# Nanobody variants against a bacterial four helix bundle protein

Target, a bacterial four helix bundle protein: MKESLVYEKSFKFAMRIVNLYKYLCKQKNEYILSKQVLRSGTSIGANVKEALQSQSKKDFLSKINISLKEASEINYWLKLLVATNYIDNNISKDILNECNELNKILTSIVKTTKQNLNKVEN

Starting nanobody binder: QWQLVESGGGLVQAGGSLRLSCTASGFTFRIILMGWYRQTAGNEREWVAWITSEGITIYADSVKGRFTISRDNAKNTVYLQMNSLKPEDTAVYYCAAEATSDESYIIKAYWGQGTPVTVSS

Backbone model:
Amino acid sequence: MKESLVYEKSFKFAMRIVNLYKYLCKQKNEYILSKQVLRSGTSIGANVKEALQSQSKKDFLSKINISLKEASEINYWLKLLVATNYIDNNISKDILNECNELNKILTSIVKTTKQNLNKVEN
Amino acid sequence: QWQLVESGGGLVQAGGSLRLSCTASGFTFRIILMGWYRQTAGNEREWVAWITSEGITIYADSVKGRFTISRDNAKNTVYLQMNSLKPEDTAVYYCAAEATSDESYIIKAYWGQGTPVTVSS
């Protein structure tokens, strides 16, 4: 049973990041930047999961904002790996597109959550 | 009691079109996004498309350029326009909603009963 649509998508993204990590370790003998990619890429879903258990609006938004910040960090690591010839630009673009989809949805969640309290302010 | 009611499924020839509808009613809490999934026998449900309350759309790669998701806020209804249908699109299509629960900020998925779509060659 899927508890959240956004969580499920973020988990599938994390699986893709784990596979990239394995590739970097096994095929490229890269063990330092790959750990940064693993941490940031899997933290998106981990923080979404924590947000699902929030008991306040402030805590919920804090966790979702952390997920958004991790998505920006992944962008940096993927571009660095391309620039240093560890991965193909096409692989990076595919992963970045999936990350961007998550970013759009998470941003919309933040906006919608804030709007219910601030609908007079718009 | 909340409901998600799909309609518009049926039998269509390859290359044809169908328009699915999903109407949400009875929700006393905020719907964040709605979307469509599809499922063939023996397989997991596959994400097809989402639309947020603000109108942001995203699509699975397998349907980009052929399917369009849209919404009518006045009718609380989401549509999936399916063009250039292929036999591989044959599935039961489920409407889904992501919404907060009534007394917390916990996000949960809500599912319709499904509408069958068959694309014959």

All structures and effects described here are computed predictions, not measurements, and real binding may differ.

1. The first candidate carries binder swaps R30T and A109Y. R30 grazes target T112, T113 and N116, while A109 rests on target L5 and pairs backbones with target E3. The predicted hold is far looser than that of the starting design, which remains the baseline. No reliable pose emerges, so contacts cannot explain the loss, though tyrosine may be too bulky beside target L5.

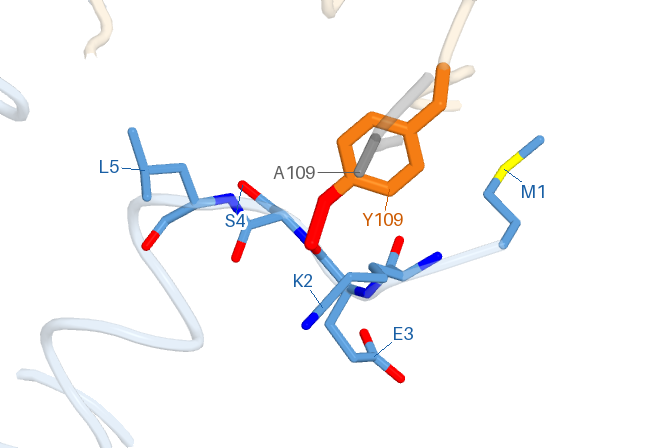
A109Y beside target M1 to L5, with the old side chain gray, the new one orange and target residues blue. These views use one predicted model apiece and draw its polar contacts as dashes; only those that persist from model to model count as bonds in the text.

2. This candidate has R30S alone, shortening the CDR1 arginine that skims target T112, T113 and N116. The swap likely makes a tighter binder, and it enters the baseline. S30 only brushes target N116, but binder W47 gains target K9, and binder E54 leaves target K111 to hydrogen-bond with target S108. The benefit may therefore be indirect.

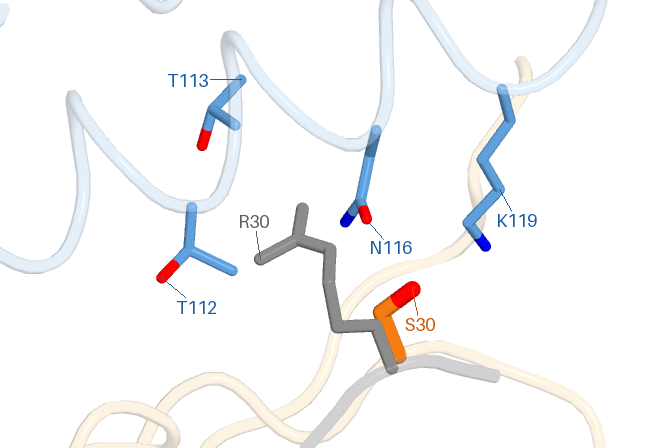
R30S with target T112, T113, N116 and K119.

3. I58F, Y105L and I106L come together. I58 lies against target K9, E101 and I105, Y105 covers target S56, K57, F60 and T113, and I106 grazes target L52 to S54. All told, the variant is predicted to bind more weakly and is dropped. F58 trades target K9 for K104, L106 settles on target L52, and L105 loses target F60 and T113. The missing tyrosine ring is a plausible cause, but it is not isolated.

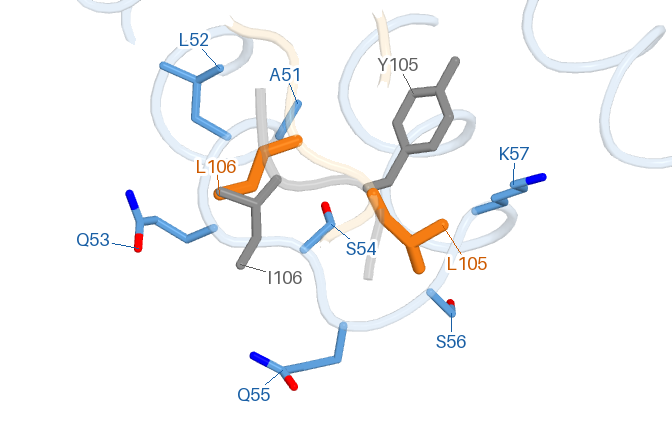
Y105L and I106L along target A51 to K57.

4. E98N changes a CDR3 glutamate that hydrogen-bonds to target S4 and the backbone of target L5 and V6. The modelled hold is far looser, so E98 stays. N98 makes the same bonds, which points to the lost charge: target L5 and V6 begin a helix, where exposed backbone NH groups generally favor an acidic partner.

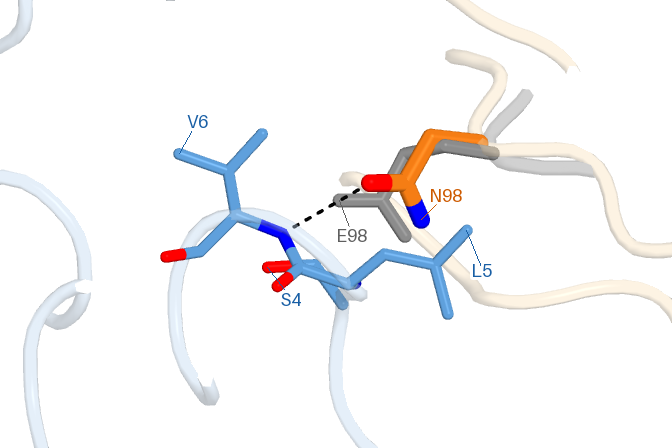
E98N with target S4, L5 and V6.

5. This candidate combines E54D and S104P. E54 in CDR2 hydrogen-bonds to target S108, and S104 in CDR3 skims target S54 to S56. The pair likely tightens binding and joins the baseline. D54 keeps that bond, adds a salt bridge to target K111 and touches target T112. P104 makes little contact, but neighboring Y105 now pairs backbones with target S54. The shorter acid, a stiffer loop or both could be responsible.

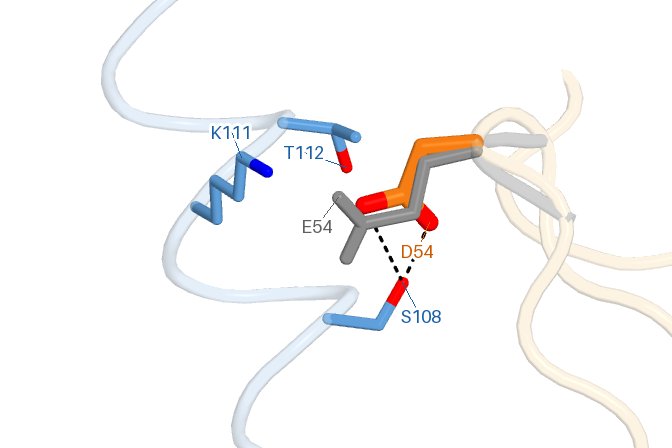
E54D with target S108, K111 and T112.

6. The swaps are T57V, P104G and Y105D. The T57 backbone bonds to target K104, P104 brushes target S54, and Y105 lies across target S54, S56, K57 and F60. Overall, the candidate is expected to bind more weakly, and the baseline stands. V57 and G104 make no lasting contact, and D105 keeps only target S56. A small acid probably cannot replace the ring, although the other swaps may contribute.

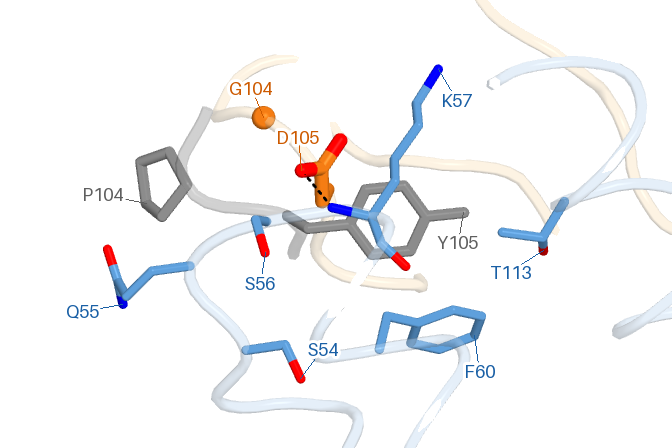
Y105D and P104G near target S54 to K57, F60 and T113.

7. I56E puts an acid in place of a CDR2 isoleucine resting on target K104 and S108. The predicted hold is looser, so I56 stays. E56 only grazes target K104 and forms no salt bridge, while binder T57 loses its bond to that lysine. Nonpolar packing seems to matter more here than an opposite charge.

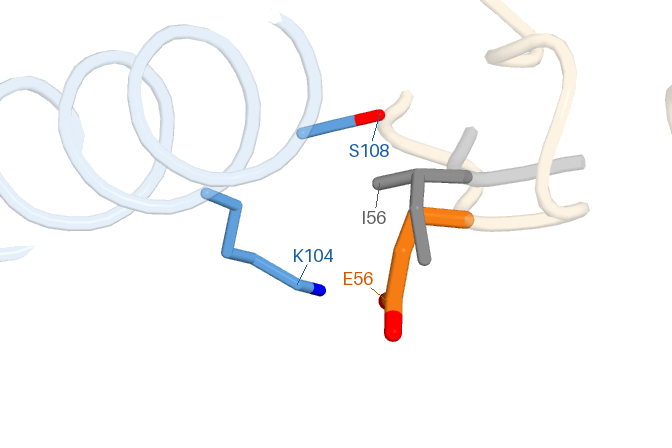
I56E with target K104 and S108.

8. E98D shortens the acid bonded to target S4 and the backbone of target L5 and V6. The swap likely leaves the binder neither tighter nor looser, and the baseline is unchanged. D98 keeps all of these contacts. Set beside the similarly sized asparagine, it suggests that charge matters more than length.

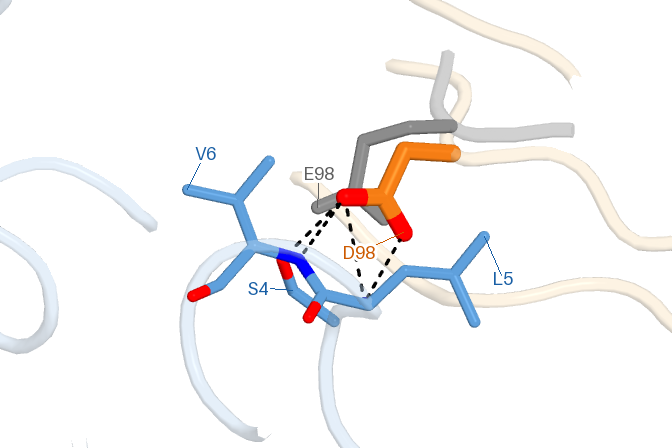
E98D with target S4, L5 and V6.

9. This candidate carries S30R, E98D and P104S. S30 brushes target N116, E98 bonds to target S4, L5 and V6, and P104 grazes target S54. All told, it is predicted to bind more strongly and becomes the baseline. R30 hydrogen-bonds to target N116 and N118, and binder F29 and I31 pair backbones with target V120 and N118, respectively. Contacts at binder positions 98 and 104 change little. CDR1's new grip on the target's C-terminal tail may explain the gain. Since removing R30 helped earlier and E98D alone was neutral, the effect appears to depend on the combination.

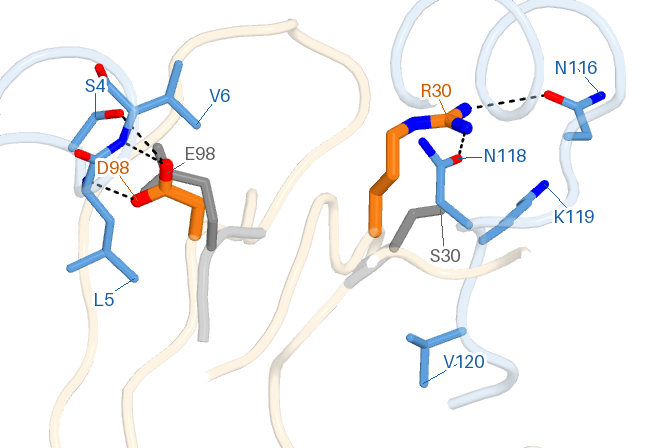
E98D and S30R with target S4 to V6, N116 and N118 to V120.

10. A97E changes a CDR3 alanine that scarcely reaches target L5. The computed hold is about the same, and A97 stays. E97 is just as marginal a contact, so this side chain probably contributes little to the interface.

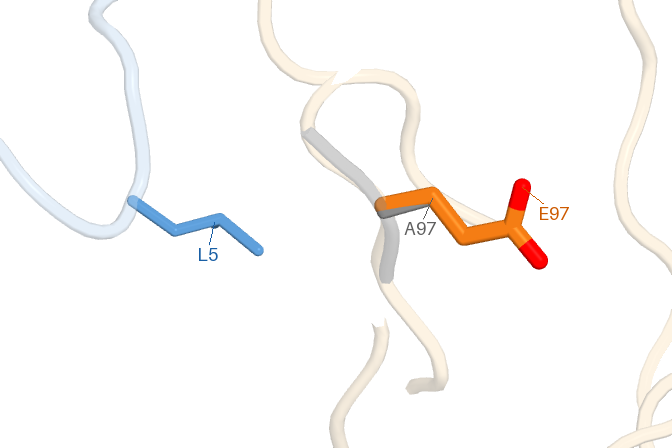
A97E beside target L5.

11. R30T and I107E come together. R30 bonds to target N116 and N118, while I107 sits against target L52 and F60 and pairs backbones with the former. The swaps likely make a far looser binder and are dropped. T30 only skims target N116, CDR1 loses its backbone bonds to the tail, and E107 has no stable contact. Releasing the tail and putting a charge by a hydrophobic patch could both be costly.

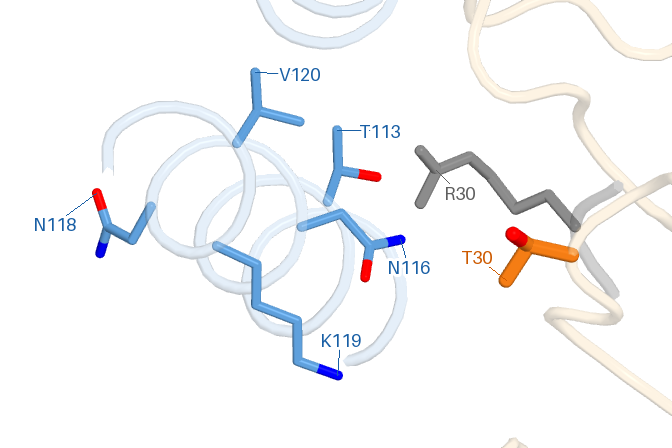
R30T with target T113, N116 and N118 to V120.

12. D98F replaces the acid bonded to target S4, L5 and V6 with an aromatic ring. The variant is predicted to bind far more weakly, so D98 stays. The binder has no dependable placement on the target. Phenylalanine is bulky and offers neither charge nor side-chain hydrogen bonds, which presumably suits the start of the helix poorly.

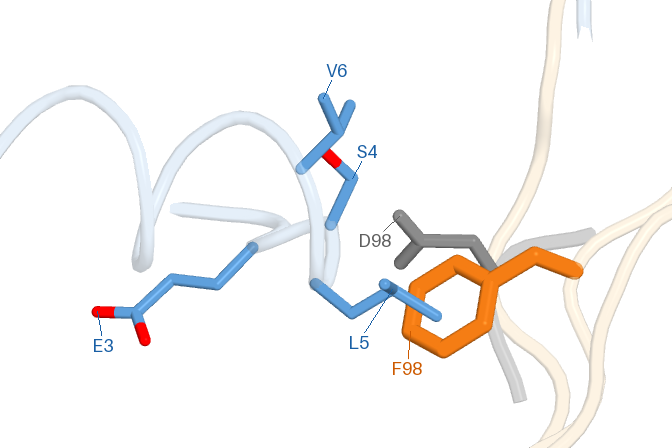
D98F with target E3 to V6.

13. W50L shrinks a CDR2 tryptophan that spans target L5, V6, K9 and I105. The expected hold is neither tighter nor looser, and the baseline keeps W50. L50 only brushes target L5 and K9, but binder L33 and T52 now meet target I105, which may compensate.

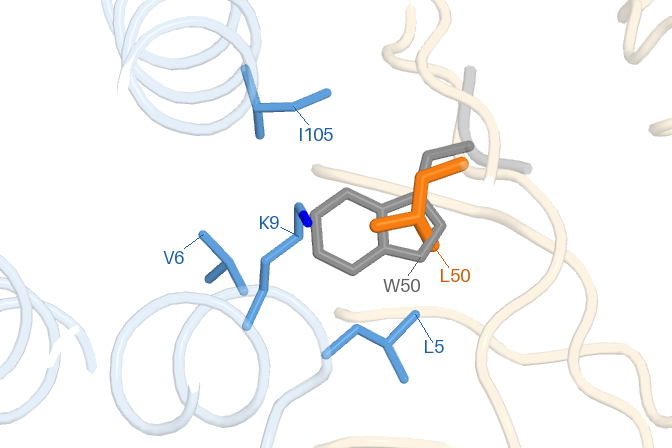
W50L with target L5, V6, K9 and I105.

14. The swaps are R30Q and I106Y. R30 bonds to target N116 and N118, and I106 leans on target Q53. Together they likely loosen binding, and neither is kept. Y106 retains its contact, but Q30 bonds only to target N116, and CDR1's backbone pairing with the tail disappears. This points toward R30Q without isolating it.

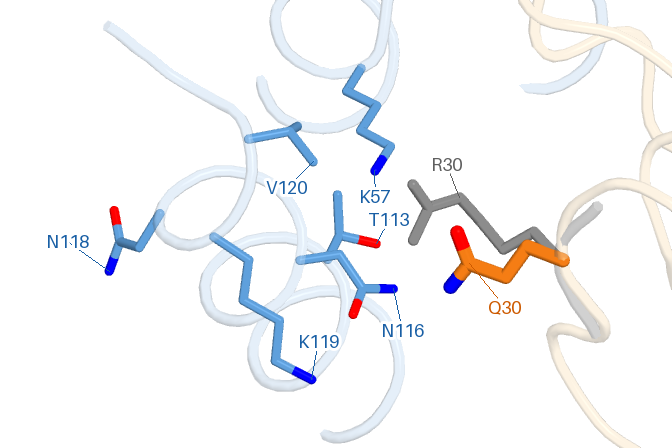
R30Q with target K57, T113, N116 and N118 to V120.

15. This candidate pairs D54G with D98E. D54 engages target S108, K111 and T112, and D98 bonds to target S4, L5 and V6. Overall, modelled binding is far weaker, and the baseline stands. E98 keeps its bonds, whereas G54 loses the hydrogen bond and salt bridge, and some tail contacts also go. Because the two acids at position 98 performed alike earlier, D54G is the likelier cause.

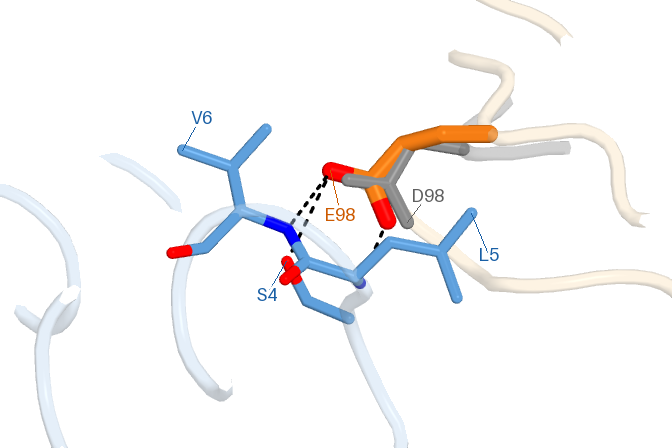
D98E with target S4, L5 and V6.

16. Y105N replaces the CDR3 tyrosine that covers target S54, S56, K57, F60 and T113. The predicted hold is looser, so Y105 stays. N105 merely skims target S54 to K57. Like leucine and aspartate before it, asparagine misses target F60 and seems too small for this surface.

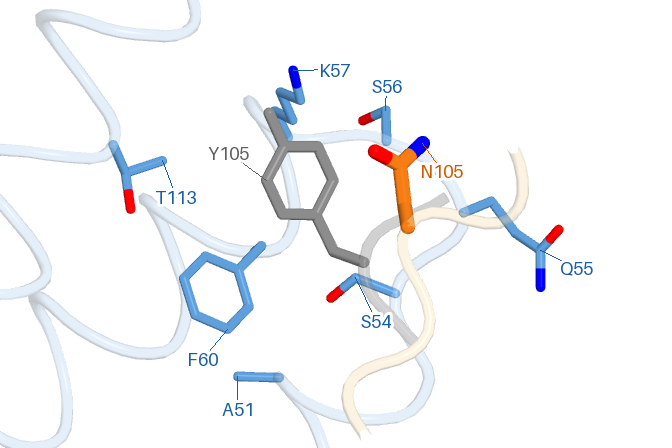
Y105N with target A51, S54 to K57, F60 and T113.

17. F29Y adds a hydroxyl to a CDR1 phenylalanine that rests on target K119 and pairs backbones with target V120. The swap likely makes a looser binder and is dropped. Y29 holds no steady contact, and binder R30 loses its bond to target N118. The hydroxyl may disturb how the loop sits against the tail.

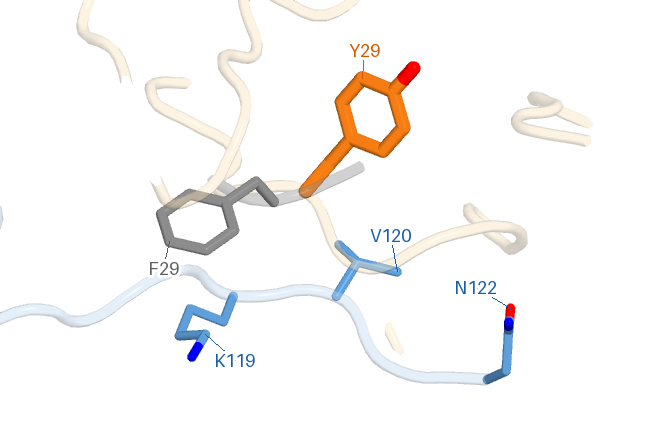
F29Y with target K119, V120 and N122.

The best design overall is candidate 9: QWQLVESGGGLVQAGGSLRLSCTASGFTFRIILMGWYRQTAGNEREWVAWITSDGITIYADSVKGRFTISRDNAKNTVYLQMNSLKPEDTAVYYCAADATSDESYIIKAYWGQGTPVTVSS

It differs from the start only by E54D and E98D, yet it is predicted to bind far more strongly, with a confidently modelled interface.

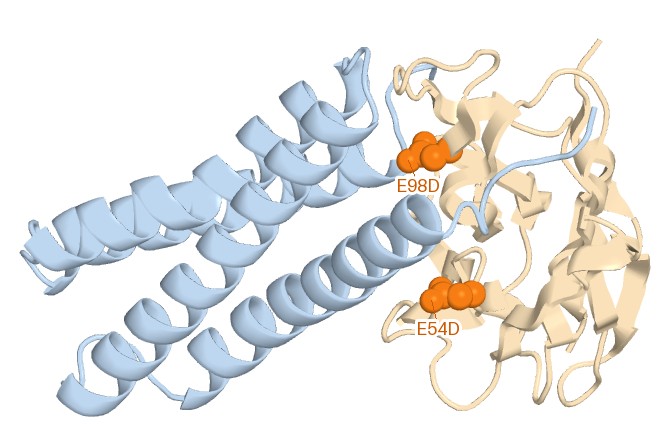
The final complex, with the target pale blue, the binder pale orange and the side chains that differ from the start as orange spheres.

Against this target, the predictions favor two acids on the binder. Position 98 takes aspartate or glutamate to meet the helix start at target S4 to V6, and position 54 does best with aspartate beside target S108 and K111. They also favor a large aromatic residue at binder position 105 and a hydrophobic one at 107, both against target F60, and a nonpolar residue at 56 against target K104. In the final design, binder F29, R30 and I31 hold the target's tail, though arginine's value depends on the rest of the sequence.

W50L and A97E are tolerated without predicted gain. The predictions disfavor an uncharged residue at binder position 98, an acid at 56, a small side chain at 105 and tyrosine at 29. Glycine at 54, glutamate at 107, tyrosine at 109 and threonine or glutamine at 30 also look unfavorable, but each appears only alongside another swap.